# An antibody Fv against a Pseudidiomarina N-acetyltransferase

The starting design is a 220-residue antibody Fv set against a helix and a neighbouring loop of an N-acetyltransferase from Pseudidiomarina. The target sequence may represent one domain of the protein.

Target: MQTDLTIRQARAADVPQLEALERNTYALEGYPSALFYQAIAQWPEFTIVATKSNRVLGYLLAAPGTNSELWIMSLLIDSMARGQGIGAVLVKHLINHISQSPSKFKHLKLSVSPTNLAAIALYQKMGFSTQNQIDDFLGPGEPRLIMRY

Starting design: VH: DVQLQESGPSLVKPSQTLSLTCSVTGDSVKDNAWSWIRKFPGNRLEYMGYVISDKNSYYNPSLKSRISITRDTSKNQYYLDLNSVTTEDTATYYCANGELEYWGQGTLVTVSA VL: DIVLTQSPATLSVTPGNSVSLSCRASQSVSNYLHWYQQKSHESPRLLIKAASTRESGIPSRFSGSGSGTDFTLSINSVETEDFGMYFCQQSKSLPFTFGGGTKLEIK

This is the structural model for those sequences.
Amino acid sequence: MQTDLTIRQARAADVPQLEALERNTYALEGYPSALFYQAIAQWPEFTIVATKSNRVLGYLLAAPGTNSELWIMSLLIDSMARGQGIGAVLVKHLINHISQSPSKFKHLKLSVSPTNLAAIALYQKMGFSTQNQIDDFLGPGEPRLIMRY
Amino acid sequence: DVQLQESGPSLVKPSQTLSLTCSVTGDSVKDNAWSWIRKFPGNRLEYMGYVISDKNSYYNPSLKSRISITRDTSKNQYYLDLNSVTTEDTATYYCANGELEYWGQGTLVTVSA
Amino acid sequence: DIVLTQSPATLSVTPGNSVSLSCRASQSVSNYLHWYQQKSHESPRLLIKAASTRESGIPSRFSGSGSGTDFTLSINSVETEDFGMYFCQQSKSLPFTFGGGTKLEIK
């Protein structure tokens, strides 16, 4: 059953669906639409969507950091599309893309909740390893594991 | 379609080690997180711990010196070992995935002299 | 450890009526609160994830609400198949913990 899944750079027209995915998952604490518009303009290669028939099923947002690092800032899959490997496809797409310019980024990194065991297992499967845990990384009471590719 | 099945002895003597196996079908043990939970008489549930890889596991501090959770990816199984059991370890033991979405049917283990 | 307190311990209801089950956390768990049903001789069944998201295959008469420390599982028009134990579980911090349960029984 495949087989019209498309992985591509996000466009401004996708932003309403990205905002809807964020709201459905994080309510008021999700990323605002302004962030997506800015990311698409500033880092068009690092905002990636997975679509079927113009419906966004998931997305990955990455942003360059200091020290030649690239950070996955968000990976979010529509609840109705989970379990189909879309998250892994998005991460693999990013890894393949940056491997074509190996001198630009030294490390691919992310942070994940220490209790999000499914996500940790997925990232380990994709080749990430845990470096450390940082307390309050996303604010008071929000510890994160830092993982690197 | 993920399925989990517990197996092991139903009776263990005090001071012995309780050893259980969880067999997983429909998913790979290598690629996911896996948990053990127990339910005491009187309906109290206790999370025991998880394993993700040989170097990434968690044990409830209430059990930390007595518990080990390991896996064998070639058999697609993971295991619970609980040392030095007492009658207070009598419970129904469940295996489940890491986020407790899929559970085995449970196995009652009685610890009795 | 985060303590989850469920009330009432037992709830007697006539089929067709609606009920609400309460779960209170000793500290905020944000929306990392989940609801399970367990019938006699069965394993727990996940009903509601993340406070309010109904799992696939769960009847629409089940709904969850709340955030932070106070959570509610609602069952509209209880059916005879709904009788059994209900547990809340938090995944905000390790160890994960469960409430003491609410027994839903026929009146």

All structures and binding outcomes here are computed, not measured. Heavy- and light-chain residues carry the prefixes H: and L:, with sequential numbering along each chain; target residues have no prefix.

On the helix, H:A33, H:Y50 and L:F96 surround L117, while H:I52 rests on I120 and A121. H:E99 touches A118 and hydrogen-bonds to its backbone, H:N56 hydrogen-bonds to Q124, and H:D31 forms a salt bridge with K125. At the loop, L:L94 and L:F96 meet T115, which also hydrogen-bonds to the backbone of L:S91. L:K92 pairs with E142.

## 1. H:N56H

The H:N56H variant is predicted to bind about as well as the starting design. In CDR-H2, asparagine's hydrogen bond to Q124 gives way to histidine packing against the strand residues T130 and L145. New hydrogen bonds involving H:K30, H:Y50 and H:I52 appear, while the L:S91 and L:K92 interactions disappear. Gains and losses seem to cancel, and the starting design remains the running best.

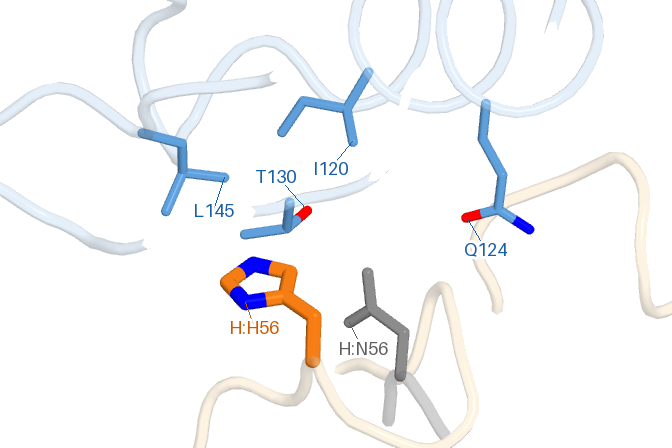
H:N56H near Q124, T130 and L145, with the old side chain gray, the new one orange and target residues blue. These views use one predicted model apiece and draw its polar contacts as dashes; the text goes by what most predictions agree on, which may be fewer bonds.

## 2. H:A33P

When H:A33P is introduced, predicted binding improves. Alanine at this CDR-H1 position reaches only L117; proline reaches L117, I120 and A121. Its compact nonpolar ring plausibly suits this hydrophobic helix face.

The pose also shifts. H:D27 pairs with K125, H:Y50 hydrogen-bonds to the P114 backbone, and the H:I52 backbone bonds to Q124. H:I52 leaves A121, and the L:S91 and L:K92 interactions are lost. This variant becomes the running best.

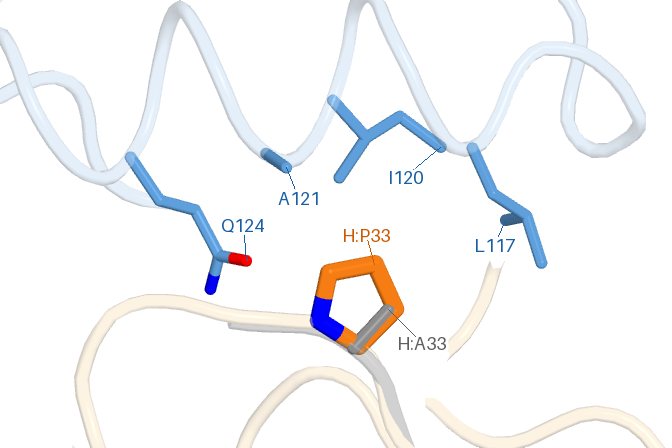
H:A33P beside L117, I120 and A121, with the old binder laid onto the new pose.

## 3. H:G98P and L:S91G

Together, H:G98P and L:S91G make the binder much weaker in prediction. The original residues, in CDR-H3 and CDR-L3, only graze L117 and T115 respectively, and the variant has no reliably placed complex. Proline restricts a backbone and glycine loosens one, so either could disturb a binding loop. Neither mutation is kept.

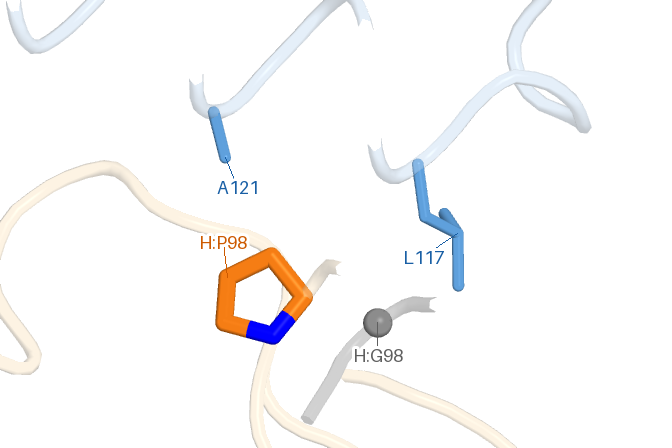
H:G98P near L117 and A121.

## 4. H:N32D

Against the running best, the H:N32D variant is expected to bind far more weakly. A hydrogen bond from CDR-H1 to K125 becomes a salt bridge, which looks attractive in isolation. However, H:D27 loses its own bridge to K125, and the bonds from H:I52 to Q124 and H:S53 to T130 disappear. The new charge pair may form at the expense of the surrounding network. Asparagine stays.

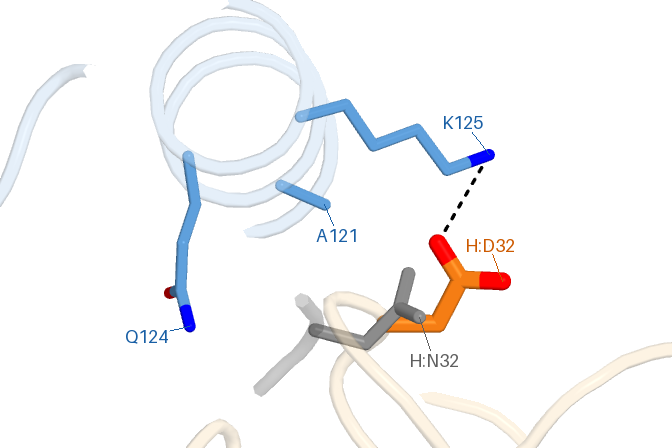
H:N32D near A121, Q124 and K125.

## 5. H:D31N

With H:D31N, the computed verdict is essentially no change. In the running best, this CDR-H1 aspartate lies against K125 without the salt bridge it had at the start. Similarly sized asparagine makes the same contact, suggesting that charge matters little here. The running best stands.

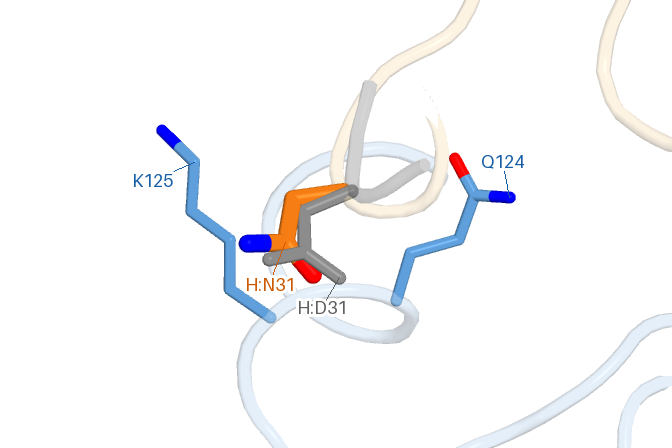
H:D31N beside Q124 and K125.

## 6. H:S53R

H:S53R makes the binder far worse by prediction. Serine in CDR-H2 hydrogen-bonds to T130, whereas arginine bonds to the F128 backbone. H:D54 gains a bond to the T130 backbone, but H:I52 loses its bond to Q124. A long, positive side chain seems poorly suited to this close approach to the strand, and it is discarded.

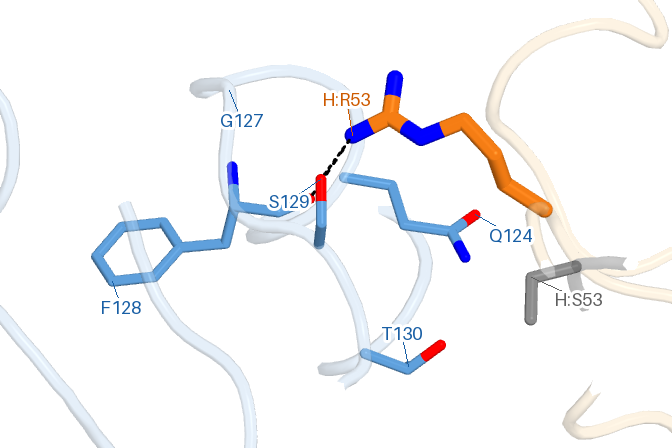
H:S53R near Q124, F128 and T130.

## 7. H:I52M

The H:I52M variant is predicted to bind much more weakly than the running best. Isoleucine in CDR-H2 spans helix and strand, touching I120 and T130 while its backbone bonds to Q124. Methionine contacts only the helix, at L117, I120 and Q124.

The pose shifts, restoring the L:S91 and L:K92 interactions and adding a bond from L:N31 to the T25 backbone, but breaking the polar links of H:D27, H:Y50 and H:S53. Flexible methionine may lack the shape that branched isoleucine supplies. Isoleucine stays.

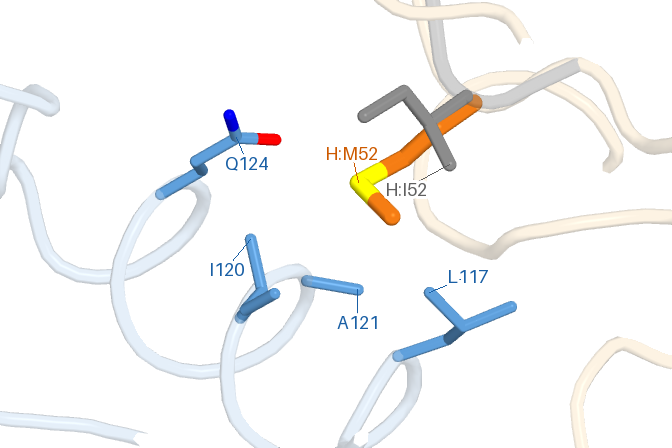
H:I52M near L117, I120 and Q124, with the old binder laid onto the new pose.

## 8. H:D27K

Introducing H:D27K impairs predicted binding. The CDR-H1 aspartate pairs with K125, while lysine finds no lasting partner and may be repelled by it. The pose moves, recovering the starting contacts of H:I52 with A121, L:S91 with T115 and L:K92 with E142. The hydrogen bonds to P114, Q124 and T130 are lost, and the mutation is dropped.

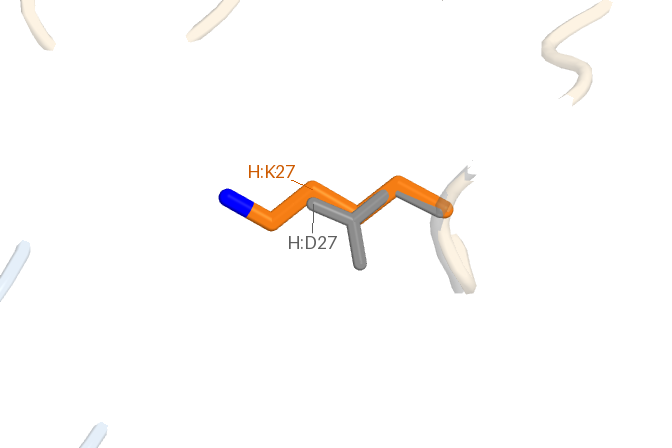
H:D27K, with the old binder laid onto the new pose and no target residue close enough to draw.

## 9. L:F96W

L:F96W makes the modelled binding far poorer. Phenylalanine in CDR-L3 fits against T115 and L117; with tryptophan, no dependable pose emerges. The larger ring may crowd this central site, although there are no new contacts from which to judge. Phenylalanine is retained.

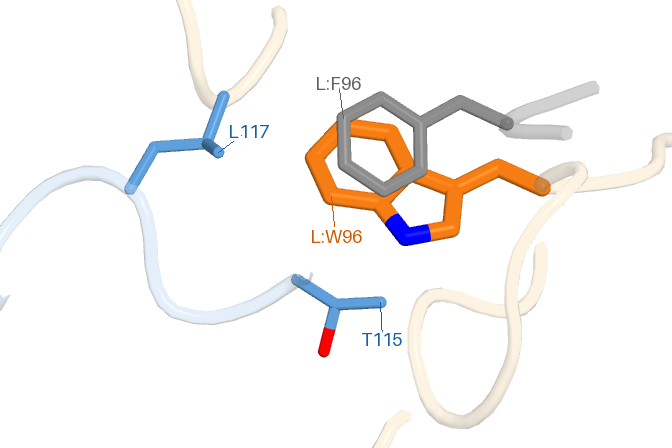
L:F96W beside T115 and L117.

## 10. H:D31N and H:S53D

The variant combining H:D31N and H:S53D is predicted to bind tighter than the running best. H:N31 preserves the contact with K125. Where serine hydrogen-bonds to T130, H:D53 bonds to both its side chain and its backbone and also packs against it. H:I52 gains packing with Q124, H:N56 with L145 and H:E99 with L117, although the H:D27 salt bridge goes.

Since H:D31N alone changes little in variant 5, the short carboxylate at H:53 is the likelier source of the gain, though it is not tested alone. Both mutations enter the running best.

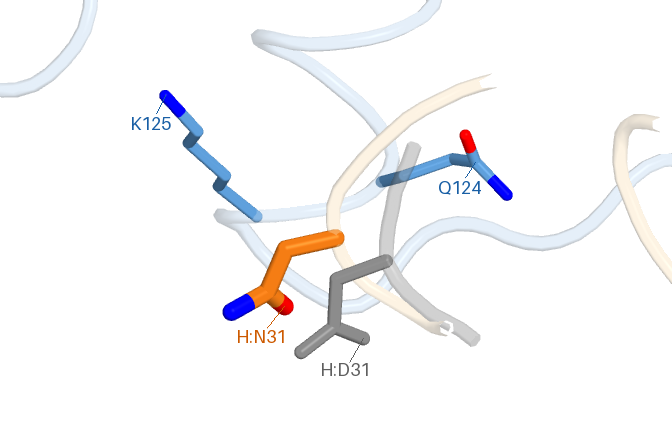
H:D31N near Q124 and K125.

## 11. H:Y50H and H:I52M

If H:Y50H and H:I52M are introduced together, the expected result is severe impairment. Histidine keeps tyrosine's contact with L117 but loses the hydrogen bond to the P114 backbone. Methionine retains T130 and the backbone bond to Q124, but gives up packing against I120, Q124 and L145. H:N56, H:E99 and L:L94 each lose a contact too. H:I52M is already costly in variant 7, so the histidine's share is unknown. Both are set aside.

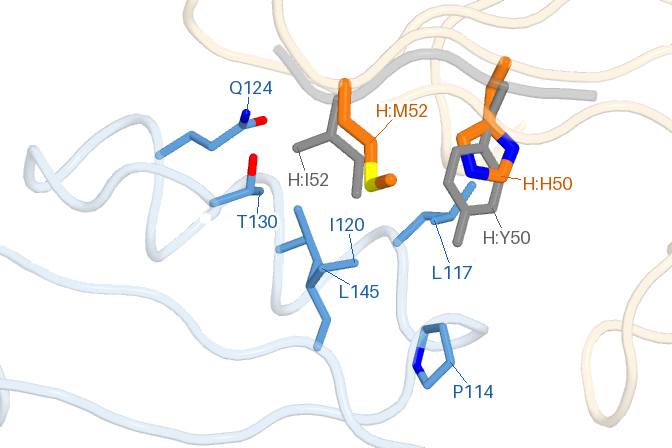
H:Y50H and H:I52M near P114, L117, I120, Q124, T130 and L145.

## 12. H:K55N

H:K55N leaves the binder's predicted affinity about where it was. Lysine in CDR-H2 merely brushes T130 and Q131, while asparagine hydrogen-bonds to the T130 backbone. An extra bond at the edge may do little more than replace one to water. Lysine remains.

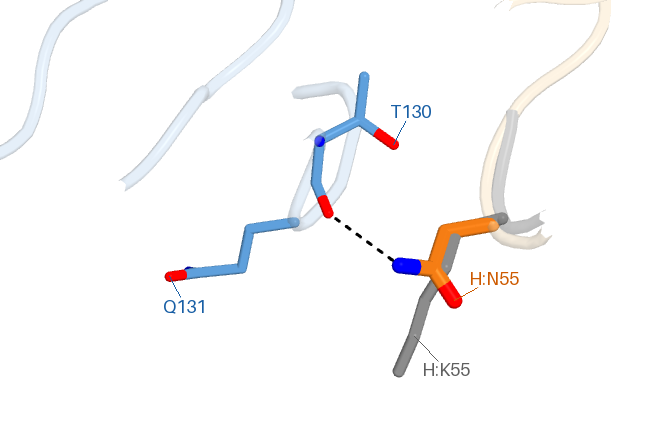
H:K55N beside T130 and Q131.

## 13. H:P33V

Compared with the running best, the H:P33V variant binds more weakly in the model. Valine keeps proline's contacts with L117 and I120 but misses A121, and H:E99 loses L117. With alanine and valine both falling short, proline's ring shape or backbone restraint probably matters beyond its hydrophobicity. Proline is kept.

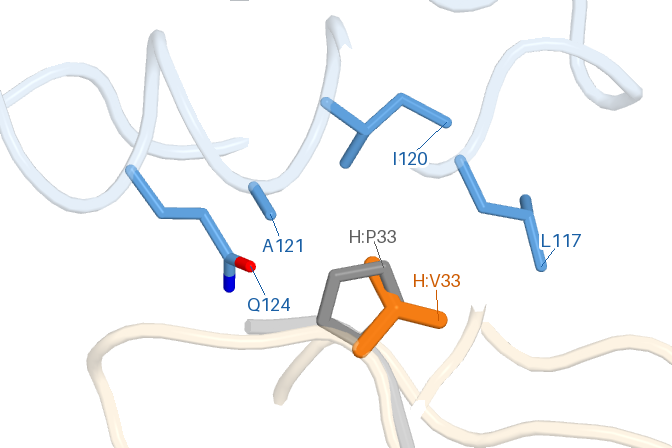
H:P33V against L117, I120 and A121.

## 14. H:D27W

With H:D27W in place, predicted binding is about unchanged. Aspartate now only skims K125, and tryptophan makes no persistent contact. H:N32 gains a hydrogen bond to K125 while H:P33 loses I120. This position appears peripheral in the present pose, so the penalty in variant 8 may owe something to lysine's positive charge. The mutation is not adopted.

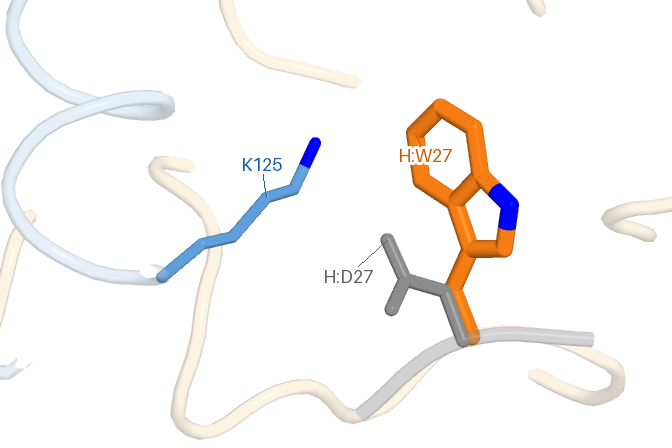
H:D27W near K125.

## 15. H:I52M

Made alone on the current running best, H:I52M sharply lowers the binder's expected affinity. Isoleucine here packs against I120, Q124, T130 and L145 and bonds to Q124 through its backbone. With methionine, the complex cannot be placed with confidence. This supports a need for isoleucine's shape between helix and strands, and it stays.

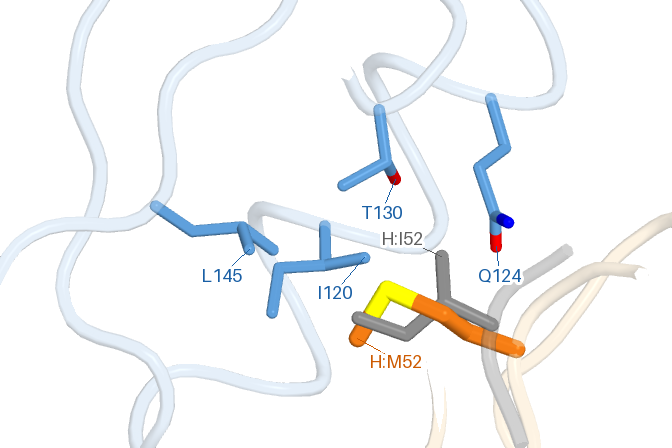
H:I52M among I120, Q124, T130 and L145.

## 16. H:K55L and H:E99K

The variant carrying H:K55L and H:E99K is predicted to bind far more weakly than the running best. Leucine, like lysine, hardly engages T130 and Q131. In CDR-H3, glutamate lies against L117 and A118, whereas lysine retains only A118. The charge reversal beside the helix is a plausible culprit, but the two mutations are not separated and one lost contact hardly explains so large a drop. Neither is kept.

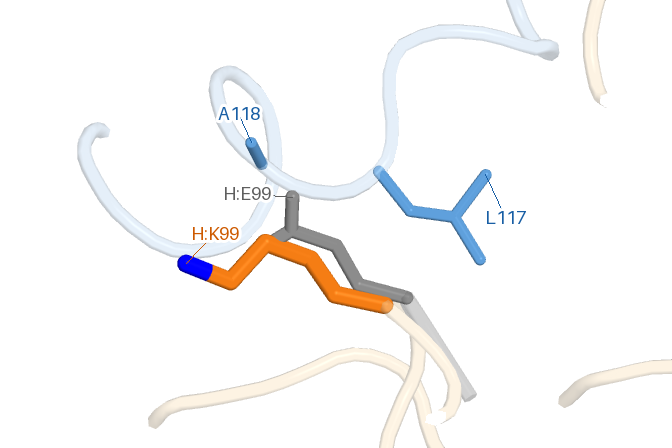
H:E99K beside L117 and A118.

## 17. H:N56Y

When H:N56Y is introduced, the computed verdict is improvement. Asparagine hydrogen-bonds to T130 and packs against T130 and L145. Tyrosine gives up that bond but keeps the packing, and extends to Q133 with both packing and a hydrogen bond. Histidine, on the starting background, reaches only T130 and L145 without benefit, so the longer reach of a hydroxyl-tipped ring may be what counts. This variant becomes the running best.

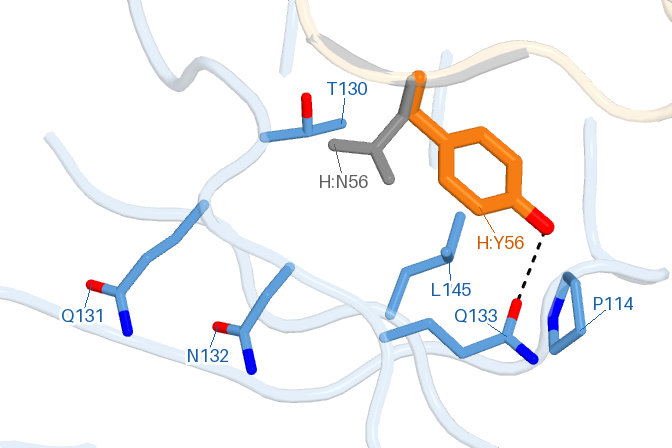
H:N56Y beside T130, Q133 and L145.

## What the target asks of a binder

The best design overall carries H:D31N, H:A33P, H:S53D and H:N56Y. It is predicted to bind far better than the start, with a confidently modelled interface.

Final design: VH: DVQLQESGPSLVKPSQTLSLTCSVTGDSVKNNPWSWIRKFPGNRLEYMGYVIDDKYSYYNPSLKSRISITRDTSKNQYYLDLNSVTTEDTATYYCANGELEYWGQGTLVTVSA VL: DIVLTQSPATLSVTPGNSVSLSCRASQSVSNYLHWYQQKSHESPRLLIKAASTRESGIPSRFSGSGSGTDFTLSINSVETEDFGMYFCQQSKSLPFTFGGGTKLEIK

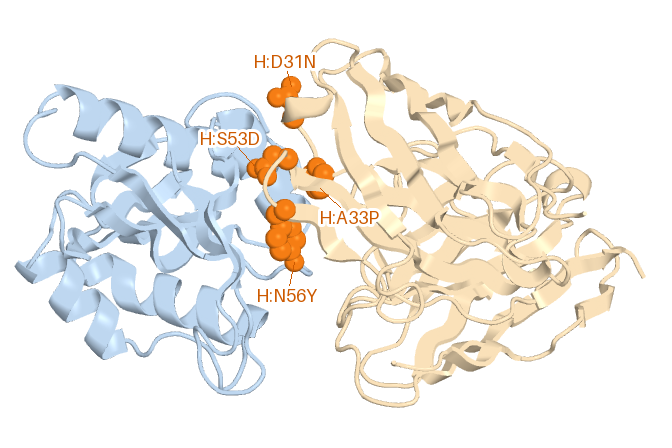
The final complex, with the target pale blue, the binder pale orange and side chains that differ from the start as orange spheres.

On the helix, the predictions favor closely fitted nonpolar side chains: proline at H:33 over L117, I120 and A121, phenylalanine at L:96 against T115 and L117, and isoleucine at H:52 bridging to the strand. H:Y50 and L:L94 hold the P114 loop, and H:E99 lies along L117 and A118. On the strands, they favor a short hydrogen-bond acceptor at H:53 for T130, and tyrosine at H:56 to cover L145 and reach Q133.

H:27, H:31 and H:55 tolerate some substitutions, although H:K55 ends close to the like-charged R148. The predictions argue against methionine at H:52, valine at H:33, tryptophan at L:96, positive residues at H:27 or H:53, and aspartate at H:32. The paired changes at H:98 with L:91, and H:55 with H:99, also fare poorly. Overall, they favor a snug fit across helix and strands over an added salt bridge or an isolated hydrogen bond at the rim.